We started from an 88-residue minibinder set against a serine hydrolase family protein.

The target sequence: MNTNIFIFHGTEGYPEENWFPWLKEKLEAKGCKVIVPQFPTPPIIPAKILEWFDVLKDYQKDINDNTIFIGHSLGGVFTLRILEKLRHPVKAVFLTGTPIGIQPILNYYRDNSFSGFDFDWENIKNKSKNFVVFQSDNDPYVGLENGKELAKNLGIELSFIPNAGHFNKKAGYTKFEKLWNKLEPLLKN

The starting binder: NRELRREVERLFREASDLVLRIRRRADREGYDDDLDYLEDQLYRAAQILAFALFELEGGEDDDDDEPRRLIREAEDIIDETERRFRRR

Every binding verdict here was computed from predicted structures, and nothing was measured.

Two binder helices met the target around its loop from P42 to P46. On helix 1, F12 rested against target I44, P46 and Y109, while S16 touched target I45 and hydrogen-bonded to the backbone of P43. Binder V19 and L20 covered that same proline, and R23 formed a salt bridge with target E12. On helix 2, Y43 hydrogen-bonded to target E12 and joined A46 against target I44, while A50 met target Y109. This was our first reference, the design to beat until another ranked higher.

## Design 1: S16F

Against the reference, S16F lost heavily on predicted binding. On helix 1, phenylalanine contacted target P42, P43 and I45, but lacked the hydroxyl for serine's hydrogen bond. The binder shifted, separating its F12 from target I44 and its L20 from target P43. The ring was probably too bulky here.

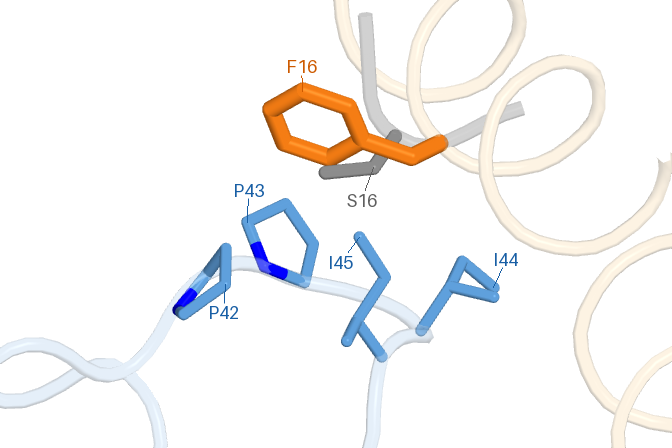
S16F beside target P42 to I45, with the old side chain gray, the new one orange and target residues blue. Here and below, any dashes link polar atoms that lie close in one sampled model; the text counts only contacts that most of the models share.

## Design 2: Y43K

The predicted effect of Y43K on binding was neutral. On helix 2, lysine gave up tyrosine's hydrogen bond to target E12 and only grazed I44. New contacts may have compensated: binder A50 reached target R110, and binder F51 and F54 reached target Y109. The reference kept its tyrosine.

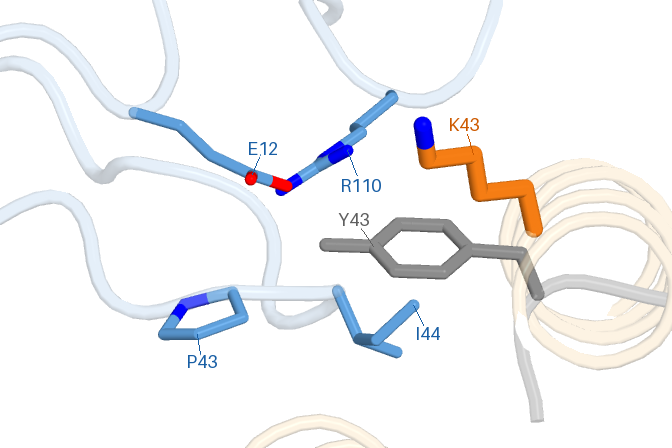
Y43K with target E12, P43, I44 and R110.

## Design 3: A15L

A15L greatly weakened modelled binding. The helix 1 alanine had just brushed target I44, whereas leucine found no lasting contact and the binder shifted. That suggested there was little room for a larger side chain.

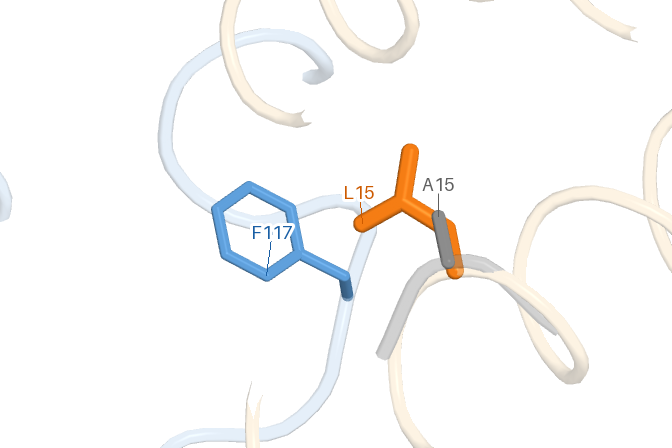
A15L near target F117, with the old binder laid onto the new pose.

## Design 4: L42Q

Against the reference, L42Q was a likely tie on predicted binding. Leucine and glutamine alike only skimmed target I44 from helix 2, although binder S16 gained a contact with that residue. This peripheral position seemed to tolerate a polar group, but the edit was not kept.

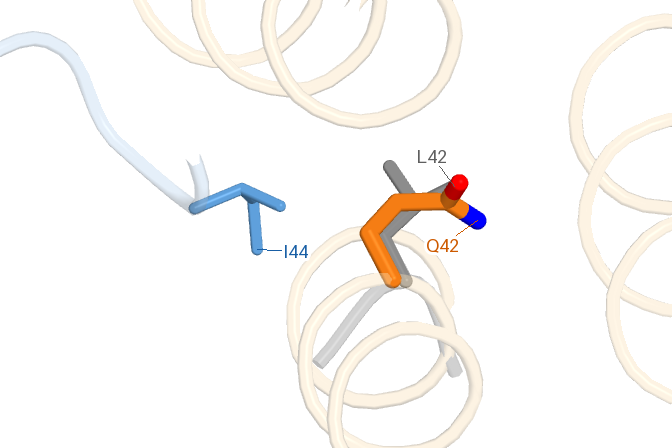
L42Q beside target I44.

## Design 5: G58R

The computed effect of G58R was favorable for binding. Neither residue at this helix 2 position held a contact with the target, so contacts did not explain the gain. Arginine may have steadied the helix or helped through its charge. This design became the reference.

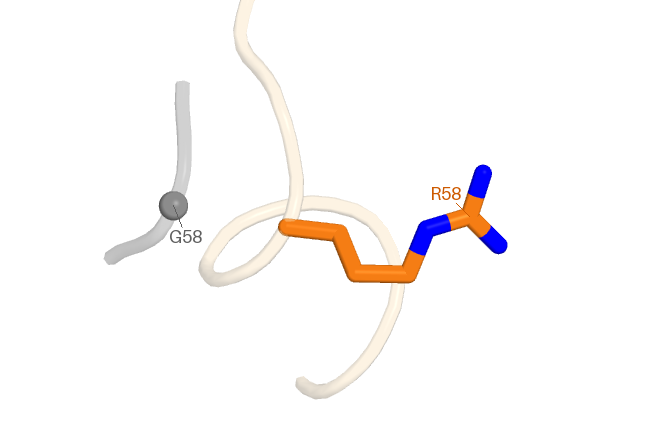
G58R, with no target residue close enough to draw.

## Design 6: E3R

E3R left predicted binding essentially unchanged. Near the start of helix 1, neither glutamate nor arginine engaged the target, which may be why reversing the charge mattered so little. The reference still carried G58R alone.

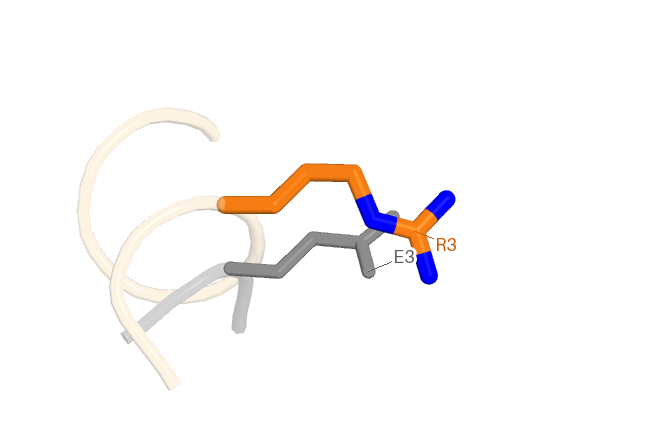
E3R, with no target residue within drawing range.

## Design 7: S16M

Against the reference, S16M was predicted to lose on binding by a wide margin. The hydrogen bond from helix 1 to target P43 disappeared, and the binder sat differently, with methionine against target F117, D118 and D120. As with phenylalanine, a larger nonpolar group apparently could not replace a small hydrogen-bonding one.

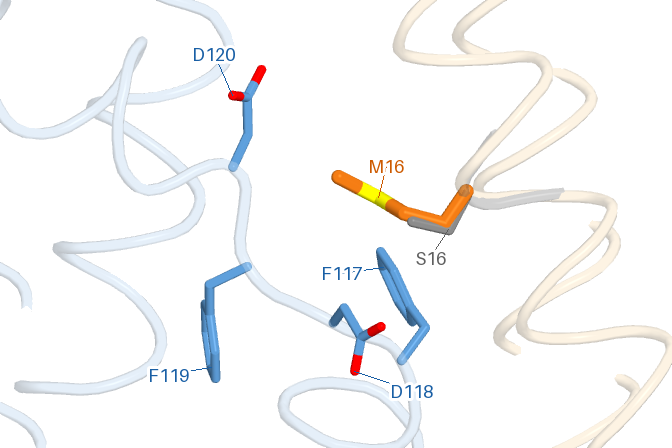
S16M with target F117 to D120, the old binder laid onto the new pose.

## Design 8: L42M

For L42M, the expected effect on binding was neutral. Methionine, like leucine and glutamine before it, made only glancing contact with target I44. Further along helix 2, Q47 lost a hydrogen bond to target N107 without evident cost. The reference stood.

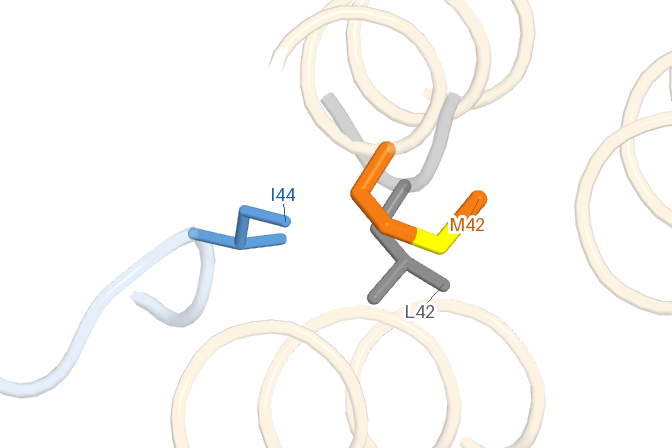
L42M beside target I44.

## Design 9: A15L

A15L, now in the presence of G58R, weakened predicted binding. This time leucine did settle against target I44. Binder E9 gained a salt bridge to target K48, but binder F12 traded target I44 and Y109 for I45 and P46, and binder Y43 lost its hydrogen bond to target E12. Fitting the leucine in seemed to cost more than it returned.

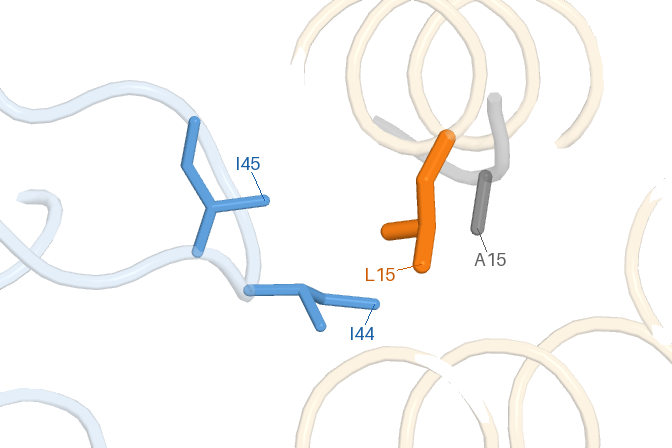
A15L with target I44 and I45.

## Design 10: A15Y

Against the reference, A15Y fell far behind on computed binding. Alanine had sat lightly beside target I44, but with tyrosine the binder could not be placed reliably, leaving no contacts to interpret. Together with both leucine results, this pointed to limited space at this spot on helix 1.

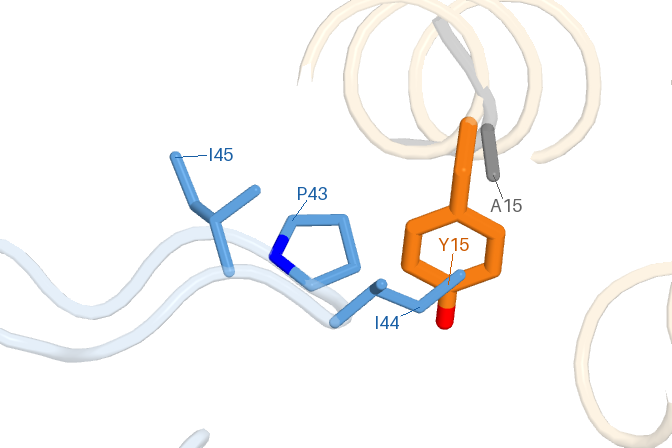
A15Y laid onto the earlier design's pose, beside target P43, I44 and I45.

## Design 11: A46G

The modelled effect of A46G was favorable for binding. Alanine had pressed on target I44 from helix 2, while glycine only brushed I44 and Y109. Binder Y43 lost its packing against target E12, but binder A15 closed onto target I44, and F12 gained target I45 and P46. Removing a methyl group may have let the loop nestle closer to helix 1. The reference became G58R+A46G.

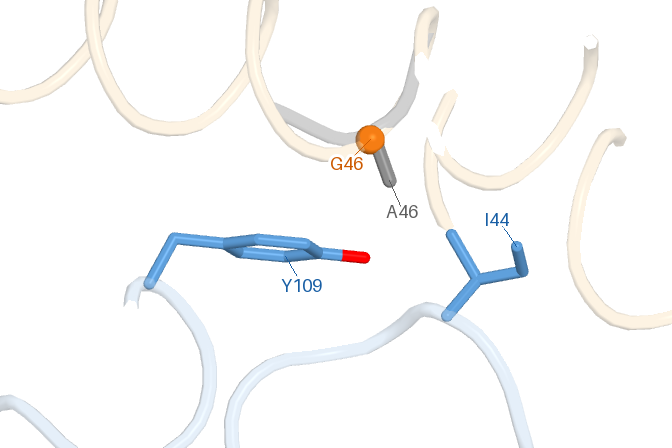
A46G with target I44 and Y109, the old binder laid onto the new pose.

## Design 12: R23A

R23A was predicted to weaken binding. Arginine had reached from helix 1 to pair with the negative charge of target E12, and alanine had neither the length nor the charge to do so. Binder Y43 also lost a contact with target N107 and a hydrogen bond to R110. The salt bridge probably helped anchor this side of the interface.

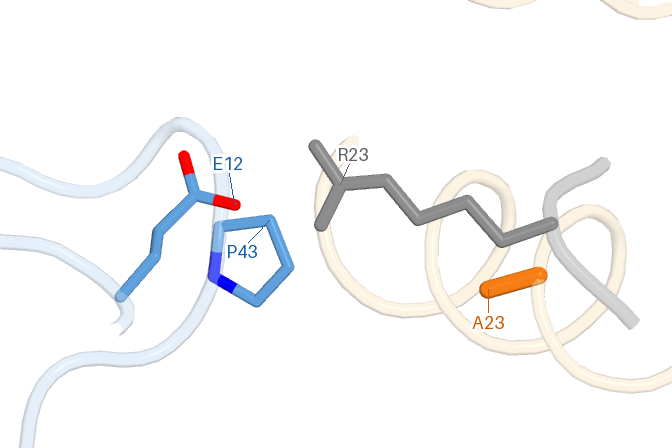
R23A with target E12 and P43.

## Design 13: E55K

Against the reference, E55K was a likely win on predicted binding. Neither side chain held onto the target, but their helix 2 neighbors rearranged. Binder F51 and F54 gained contact with target Y109, and binder Y43 left target N107 and R110 to lie against E12. The charge reversal therefore seemed to act indirectly. The reference became G58R+A46G+E55K.

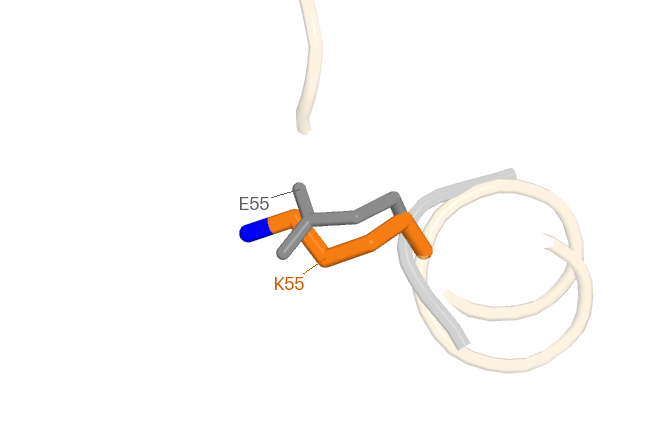
E55K, with the old binder laid onto the new pose and no target residue near enough to draw.

## Design 14: E9Q

The predicted effect of E9Q was unfavorable for binding. The helix 1 glutamate had no stable target contact, and glutamine only grazed target K48. Contacts explained little, though removing a negative charge near that lysine may have cost some attraction.

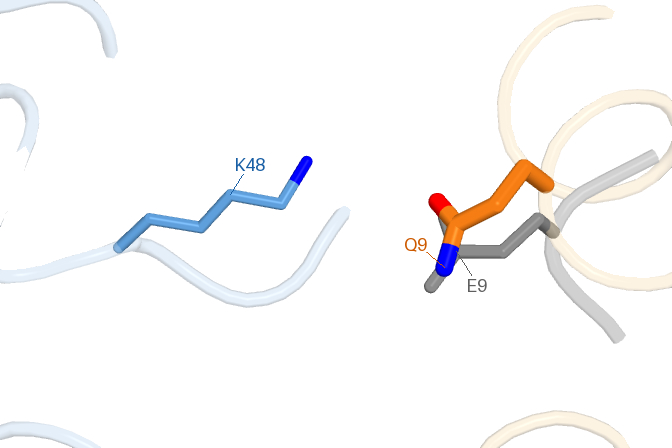
E9Q beside target K48.

## Design 15: R5I

R5I left computed binding about where it was. Early in helix 1, neither the charged arginine nor the nonpolar isoleucine made lasting contact with the target, consistent with a position outside the interface. The edit was not carried forward.

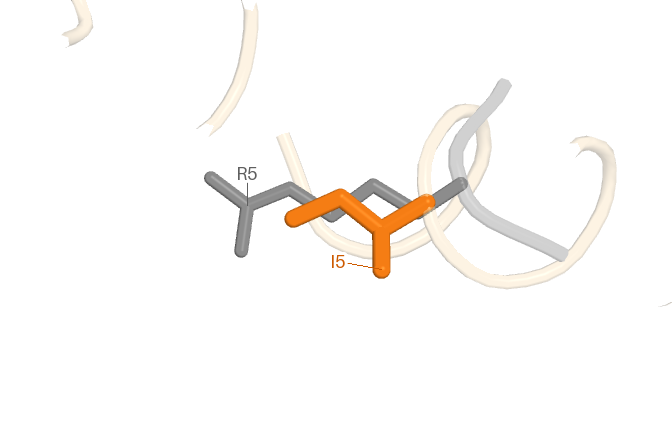
R5I, with no target residue close enough to draw.

## Design 16: A50I

Against the reference, A50I lost on modelled binding. Isoleucine kept alanine's contacts with target Y109 and R110 and added P46, so touching more of the target was no guarantee of improvement. Its branched side chain may have crowded helix 2's approach.

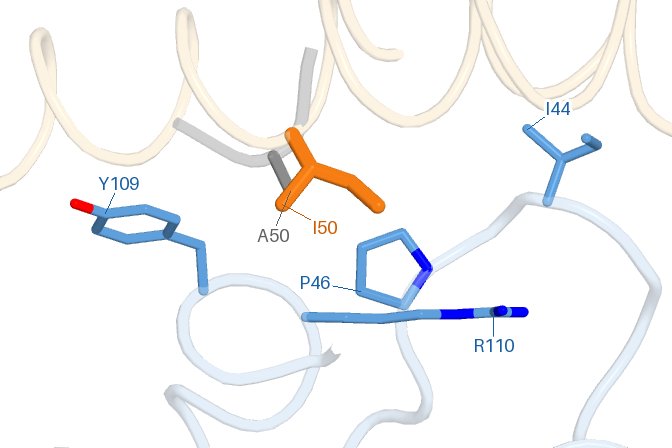
A50I among target I44, P46, Y109 and R110.

## Design 17: F12L

For F12L, the predicted effect on binding was neutral. Phenylalanine had spanned target I44, I45 and P46 from helix 1, while leucine retained only P46. A smaller hydrophobic group apparently sufficed, though the reference kept phenylalanine.

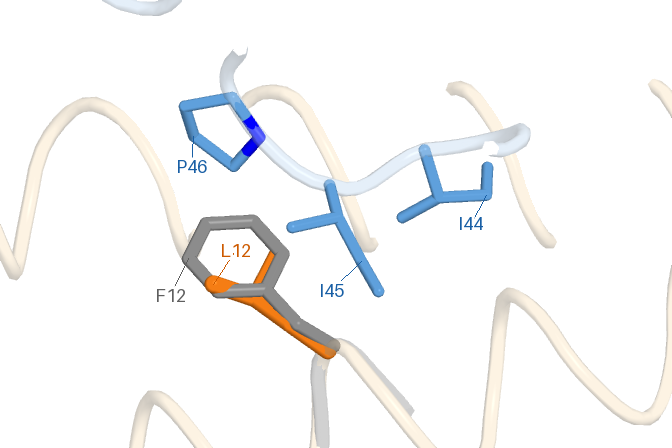
F12L with target I44, I45 and P46.

## What the predictions favored

The best design overall was G58R+A46G+E55K, far ahead of the start in predicted binding and with a confidently modelled interface.

Its sequence: NRELRREVERLFREASDLVLRIRRRADREGYDDDLDYLEDQLYRAGQILAFALFKLERGEDDDDDEPRRLIREAEDIIDETERRFRRR

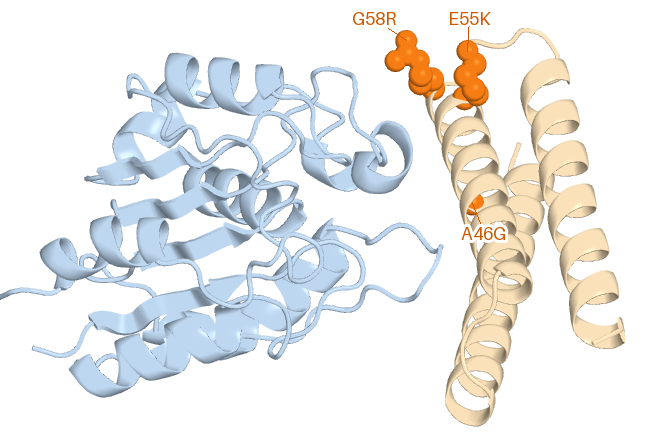
The final complex, with the target pale blue, the binder pale orange and the side chains that differ from the start as orange spheres.

The predictions favored a binder that left room for the target's P43 to P46 loop and nearby Y109. That meant small binder residues: alanine at 15 and 50, glycine at 46, and serine at 16, hydrogen-bonded to the backbone of target P43. Around them, binder F12, V19 and L20 gave the loop hydrophobic cover, F51 and F54 lay against target Y109, and Q47 hydrogen-bonded to target N107 and the backbone of L106. Of these surrounding positions only 12 was varied, and leucine served about as well.

Charge appeared to matter by location. The predictions favored binder R23 opposite target E12, glutamate at binder position 9 near target K48, and lysine and arginine at binder positions 55 and 58, despite their lack of steady contact. Binder positions 3, 5, 42 and 43 tolerated the edits tried. What the predictions argued against was removing the charge at 9 or 23, enlarging 50 and, above all, adding bulk at 15 or 16.